# Changing a minibinder against a clostridial acyltransferase

How does a small helical protein grip a surface made largely of oily side chains, with a few charges and backbone groups among them? That is the problem posed by this site on 1-acyl-sn-glycerol-3-phosphate acyltransferase from Clostridia. All structures and binding outcomes here are computed, not measured in a laboratory.

Target sequence: MFYNLAKFICSILIKVLFRIQVEGLENFPEKGAVIVYSNHKSWWDPVVVGCILKRPIFFMAKKELFEIPVFGFILKRLNAFPVNRGAPDRKAIKKALEVLDEKKVLGIFPEGTRSKDGVLKEPEPGIALLATKVKDVALVPVAIKGEYKFLNHILVRIGKPIRLSLDEKEKLSSIDLSNLSKVIFDEVSKMLA

Starting binder, a 63-residue design with four helices: MIDAAVLVVRAMFPGASEEEIRRYFREKLRRRPEEARMILRLFAAIAEIYTPEEMRRIYRRLQ

Modelled complex:
């Protein structure tokens, strides 16, 4: 399949361009629905995460990136799907739920946009929405440290899976999704320290 | 092939010096020639699809 070839080529590319160290790879679930989520520093982030994890990952990407010749085609072949900025995107949410219902891996950047100054931004509520709508989803935090400069060191830390219980989901359906998203995203903050 | 790598890498990383890039890929070709050739062919293909100006514009938009 084209995905595996693209992943292999990209894996060599990022190892040539950067010095990547991975910690906690054994934490990543081999099966089941997973939301993998991380801080967002660069457009390299989904490439690096997608290359280091064994399972195919579906990432949301800005709609505008799919309009770039050749690049947009490659994004689709790498399981990226488009999302509109600045407004709720029901098509993107529907696609995300389909990925999880199929027991696949969805990649999310809860900050919504890249951090310009390297300081973590407050998470948008989307990760909490998805986590409460899908039964038996594992939430896997990932922290990405370092700057994407030629031959720079990049450290990727993969945390232990988090699962919301049925009782917690019931209680959390009565609380602010923004607060839940902050609690979920805090795991990334702890791993960046 | 190394000329294309200089163009592509400098478009992505403006702070990287041409000398650093050339030294790195010369060493990579010596140590692991098949891996190096694969990446250099990829960079050559990118350089045929996009002009240096287009590459810089794309990477600025991504940043």
């Amino acid at each position: 399949m084209f995905y595996n070839l693209a992943k292999f080529i990209c894996s060599i590319l990022i190892k040539v361009l950067f010095r990547i160290q991975v910690e906690g790879l054994e934490n990543f679930p081999e099966k089941g629905a997973v939301i993998v989520y991380s801080n967002h520093k660069s457009w390299w982030d989904p490439v690096v995460v997608g290359c280091i994890l064994k399972r195919p990952i579906f990432f949301m990407a800005k709609k505008e990136l799919f309009e770039i010749p050749v690049f947009g085609f490659i994004l689709k072949r790498l399981n990226a799907f488009p999302v509109n900025r600045g407004a709720p995107d029901r098509k993107a949410i529907k696609k995300a739920l389909e990925v999880l219902d199929e027991k696949k891996v969805l990649g999310i950047f809860p900050e919504g946009t890249r951090s310009k100054d390297g300081v973590l931004k407050e998470p948008e509520p989307g990760i909490a929405l998805l986590a409460t709508k899908v039964k038996d989803v594992a939430l896997v935090p990932v922290a990405i440290k370092g700057e994407y400069k030629f031959l720079n060191h990049i450290l990727v830390r993969i945390g232990k899976p988090i699962r919301l219980s049925l009782d917690e989901k019931e209680k959390l359906s009565s609380i602010d999704l923004s607060n839940l998203s902050k609690v979920i995203f805090d795991e990334v903050s702890k791993m960046l320290a | 092939m190394i000329d294309a790598a200089v163009l592509v890498v400098r478009a992505m990383f403006p702070g990287a010096s041409e000398e650093e890039i050339r030294r790195y890929f010369r060493e990579k070709l010596r140590r692991r020639p098949e891996e190096a050739r694969m990446i250099l062919r990829l960079f050559a293909a990118i350089a045929e699809i996009y002009t240096p100006e287009e590459m810089r514009r794309i990477y600025r938009r991504l940043q």

Each candidate is made from the best design so far and compared with it.

## F13R

Problem: What happens when arginine replaces F13, in the loop after the binder's first helix?

Solution: Predicted affinity falls sharply, and the change is dropped. F13 nestles against target L17, F18, Y148, K149 and F150, whereas the arginine variant has no reliable bound structure. Burying a charge among these mostly nonpolar neighbours is probably costly.

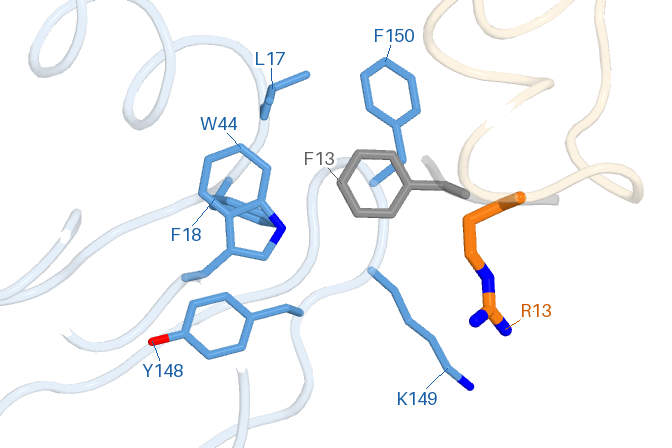
F13R laid onto the earlier design's pose near target L17, F18, Y148 and F150, with the old side chain gray, the new one orange and target residues blue. Each close-up shows one of several predicted models, with close polar atoms joined by dashes; some don't hold up in repeat predictions, and the text doesn't count them.

## A16Y

Problem: How does tyrosine compare with alanine at binder loop position 16?

Solution: Predicted binding is essentially unchanged, so alanine stays. Both residues touch target F150, and tyrosine adds a hydrogen bond to its backbone. However, binder E20 and I21 lose F150, and binder F13 loses target Y148, which may cancel the gain.

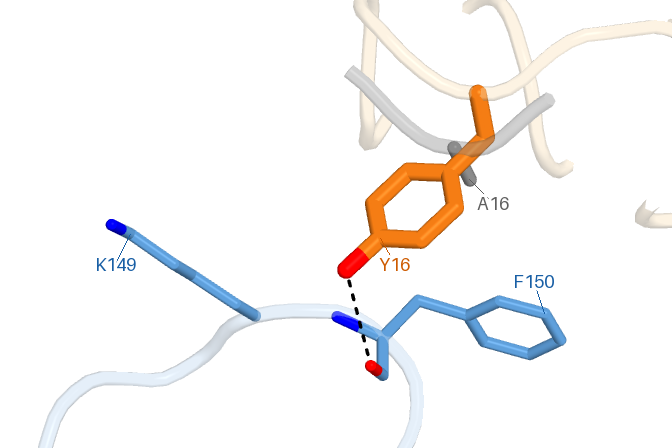
A16Y beside target K149 and F150.

## F43W+L62E

Problem: What follows from putting tryptophan in the binder's third helix and glutamate in its fourth?

Solution: Computed binding goes down steeply, and neither change is kept. Originally, binder F43 rests on target L13, while binder L62 meets target W43 and F71 and hydrogen-bonds through its backbone to target R114. The candidate cannot be placed with confidence. Charge beside aromatic rings or crowding by tryptophan could be responsible.

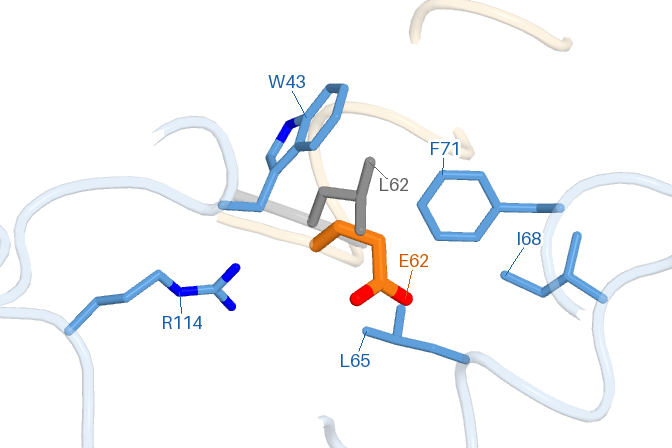
L62E with target W43, L65, I68, F71 and R114.

## F13R+F25I

Problem: How does arginine at binder position 13 fare alongside isoleucine in the second helix?

Solution: Predicted affinity is far lower, and the pair is discarded. No dependable complex emerges to replace the one in which binder F13 sits in its hydrophobic cluster and binder F25 touches target V16. F13R alone behaves similarly, so this says little about F25I.

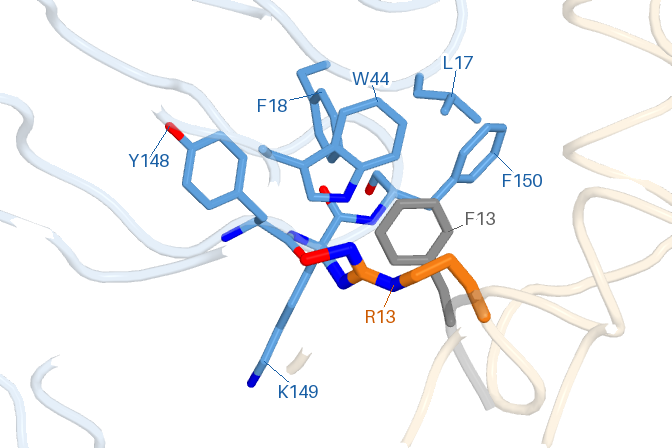
F13R among target L17, F18, W44, Y148 and F150.

## K28L

Problem: What does exchanging lysine for leucine do in the binder's second helix?

Solution: Predicted binding is improved, and K28L is carried forward. The lysine only grazes target V16, while leucine packs against it. A branched hydrocarbon probably covers this valine better than a flexible chain with a charged tip.

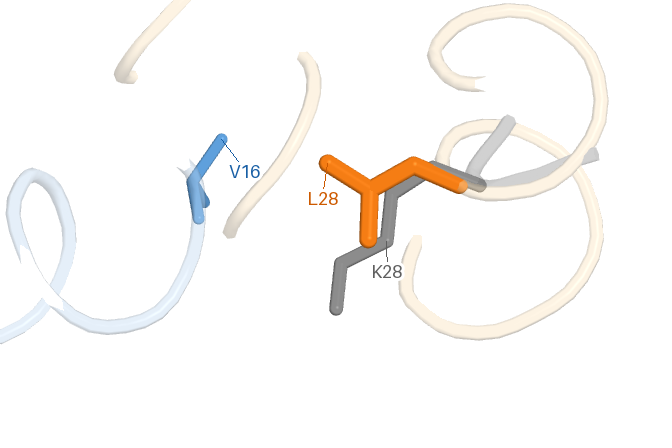
K28L next to target V16.

## A16V

Problem: Does valine at binder loop position 16 make a difference?

Solution: Computed binding stays about level, and the change is not adopted. Valine touches target F150 as alanine does. Elsewhere, binder E35 gains a salt bridge to target K15, and binder R61 a hydrogen bond to the backbone of target E64. Possibly offsetting these, binder R32 approaches the like charge of target R19, and the same contacts lost with A16Y disappear.

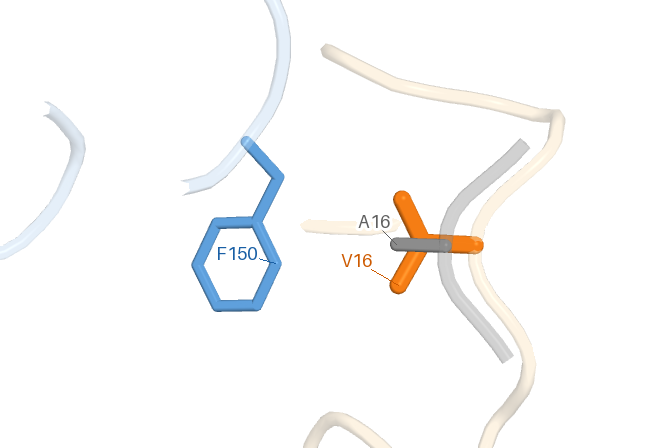
A16V beside target F150.

## F13W

Problem: What is the effect of tryptophan at binder position 13?

Solution: Predicted affinity rises, so F13W joins K28L. Tryptophan retains the contacts with target L17, F18, Y148, K149 and F150 and adds a hydrogen bond to the Y148 backbone. Its ring system offers both hydrophobic surface and an NH donor, a plausible reason for the gain. This comes despite binder M12 losing target L17, and binder A16 and E20 losing target F150.

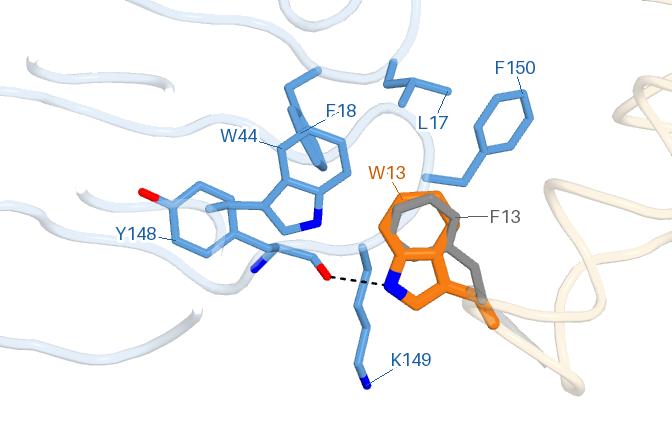
F13W among target L17, F18, Y148, K149 and F150.

## R61I

Problem: How does the binder respond to isoleucine in place of arginine in its fourth helix?

Solution: Predicted binding is reduced, and R61 stays. Arginine lies against target I68, while isoleucine instead meets target L65 and makes a backbone hydrogen bond to target K62. Binder L42 gains target L13, but binder L62 loses target F71. The end of the helix may be less well seated in this arrangement.

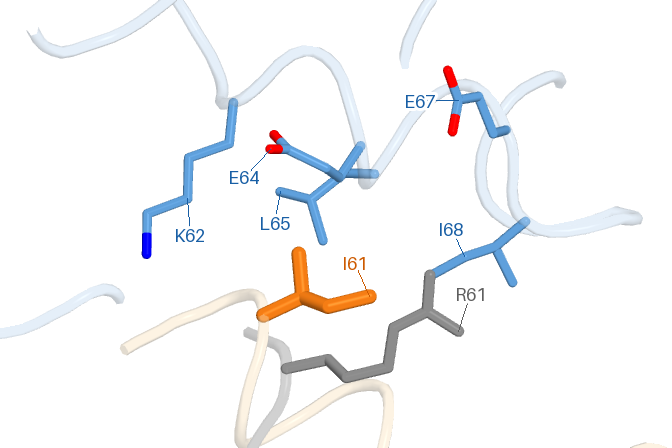
R61I with target K62, L65 and I68.

## I39V

Problem: Does shortening I39 by one carbon, in the binder's third helix, matter?

Solution: Predicted affinity barely moves, and isoleucine is retained. Valine reaches the same target residues, I12, L13 and V16, and binder L42 picks up target L13. Either branched side chain seems adequate here.

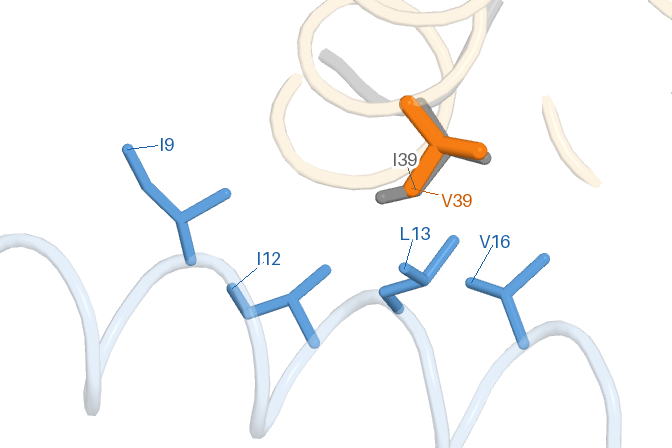
I39V facing target I9, I12, L13 and V16.

## M12G+W13R

Problem: What happens with glycine at the end of the binder's first helix and arginine just after it?

Solution: Computed binding goes far down, and both changes are rejected. Beforehand, binder M12 touches target W44, and binder W13 supplies its packing and hydrogen bond. Afterwards, the bound arrangement is uncertain. This matches the other candidates with arginine at position 13, though glycine may also contribute by removing a side chain and loosening the helix.

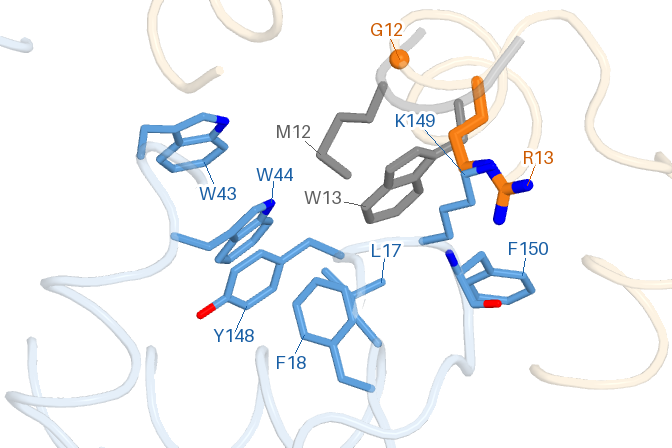
M12G+W13R laid onto the earlier design's pose near target L17, F18, W44, Y148 and F150.

## A16V+I49R

Problem: What comes of pairing valine at binder position 16 with arginine in the third helix?

Solution: Predicted affinity is higher, and both changes enter the best design so far. Valine reaches target F150, where alanine no longer makes a steady contact. Binder L42 gains target L13 and binder Y50 gains target V70, while binder I21 loses target F150. Neither residue at binder position 49 consistently touches the target, so contacts leave its role unexplained. A16V alone is neutral in the earlier F13 background, and neither change can take sole credit.

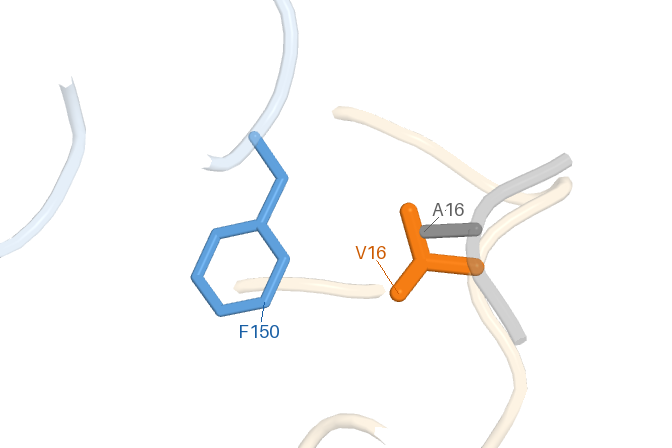
A16V with target F150.

## F25L+E35I

Problem: How do leucine in the binder's second helix and isoleucine in its third fare together?

Solution: Predicted binding is greatly reduced, so F25 and E35 remain. Binder F25 spans target V16 and F150, but leucine holds no lasting contact. Binder E35 lies against target I12 and forms a salt bridge with target K15, whereas isoleucine merely brushes target I12 and V16. Binder L42 and Y50 also lose packing, although I21 and Y24 gain some. The missing ring, the missing charge or both may be to blame.

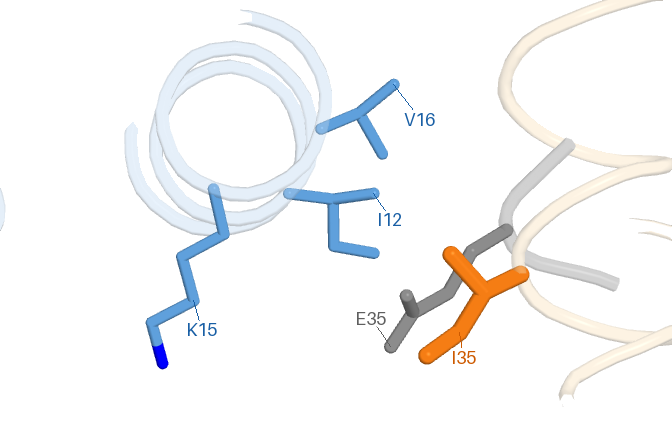
E35I near target I12, K15 and V16.

## W13F+L28A

Problem: What if binder position 13 returns to phenylalanine while position 28 becomes alanine?

Solution: Predicted affinity falls a long way, and the candidate is set aside. Phenylalanine keeps target F18, K149 and F150 but loses L17 and Y148, including the hydrogen bond. Alanine fails to reach target V16. Both changes remove features associated with earlier gains, so both probably contribute, in unknown shares.

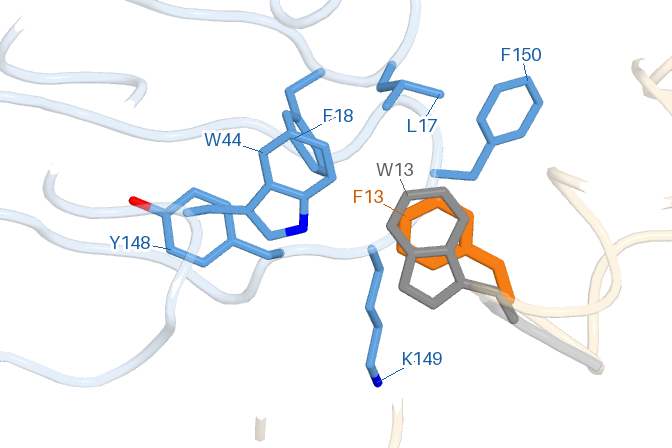
W13F among target L17, F18, Y148, K149 and F150.

## Y24I

Problem: What does isoleucine do in place of Y24, in the binder's second helix?

Solution: Computed binding goes down heavily, and tyrosine stays. Y24 contacts target V16, F150 and L151 and hydrogen-bonds to the backbone of that valine. Isoleucine keeps only F150 and L151, and binder F25, M38 and I39 each lose some packing too. Tyrosine's reach and hydroxyl may help position both helices.

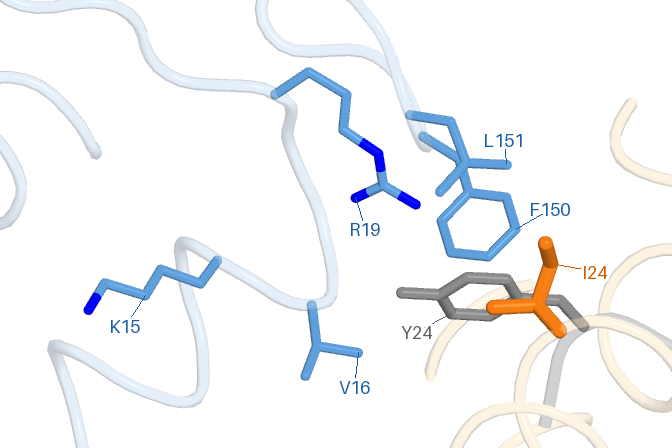
Y24I with target V16, F150 and L151.

## Y24K

Problem: How does lysine compare with tyrosine at the same binder position?

Solution: Predicted affinity is lower, though by less than with isoleucine, and Y24 is kept. Lysine still touches target V16, F150 and L151 but lacks the hydrogen bond. Binder E20 gains target F150, while binder Y50 and R61 lose target V70 and I68, respectively. A long chain seems to replace only part of what tyrosine provides.

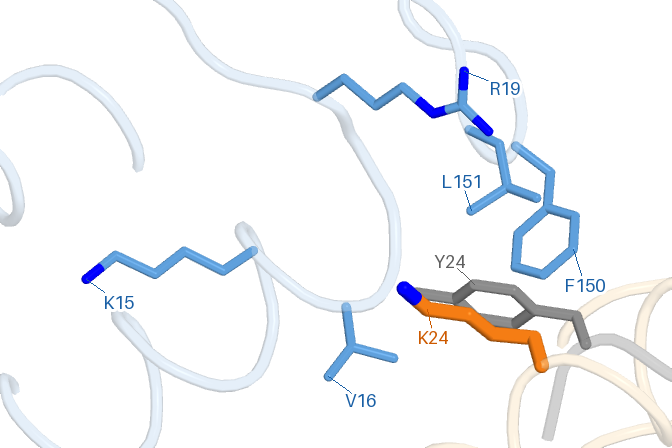
Y24K with target K15, V16, R19, F150 and L151.

## F13W+A16V+K28L+I49R

The best design overall carries these four changes. Its predicted binding is greatly improved over the start, and its interface is modelled with confidence.

Final sequence: MIDAAVLVVRAMWPGVSEEEIRRYFRELLRRRPEEARMILRLFAAIAERYTPEEMRRIYRRLQ

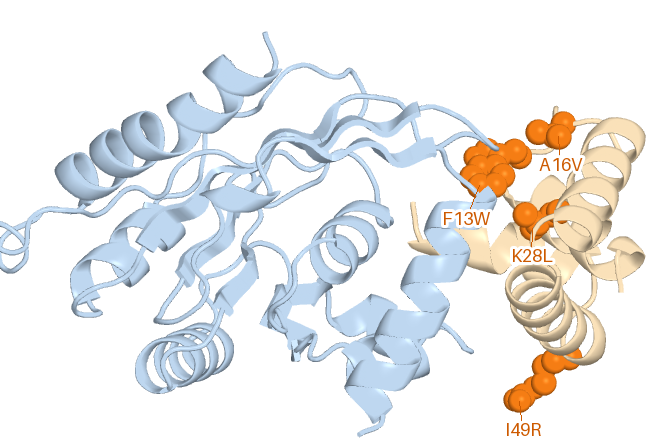
The final complex, with the target pale blue, the binder pale orange and side chains that differ from the start as orange spheres.

## What this target wants from a binder

The predictions favor hydrophobic coverage anchored by aromatic side chains that also hydrogen-bond to the target backbone: binder W13 to target Y148, and binder Y24 to target V16. Around these, they favor leucine at binder position 28 against target V16, and keeping the combination of F25, which reaches target F150, and E35, which pairs with target K15.

Binder position 39 accepts isoleucine or valine, and V16 with R49 is favored as a pair. Binder F43 covers target L13, while binder R61 and L62 cover the patch formed by target W43, I68 and F71.

On the binder, the predictions argue against arginine at 13, isoleucine or lysine at 24, isoleucine at 61, and the pairs F43W+L62E, F25L+E35I and W13F+L28A. Added hydrophobicity alone is not enough: a side chain appears to need the right reach, without sacrificing an existing hydrogen bond or salt bridge.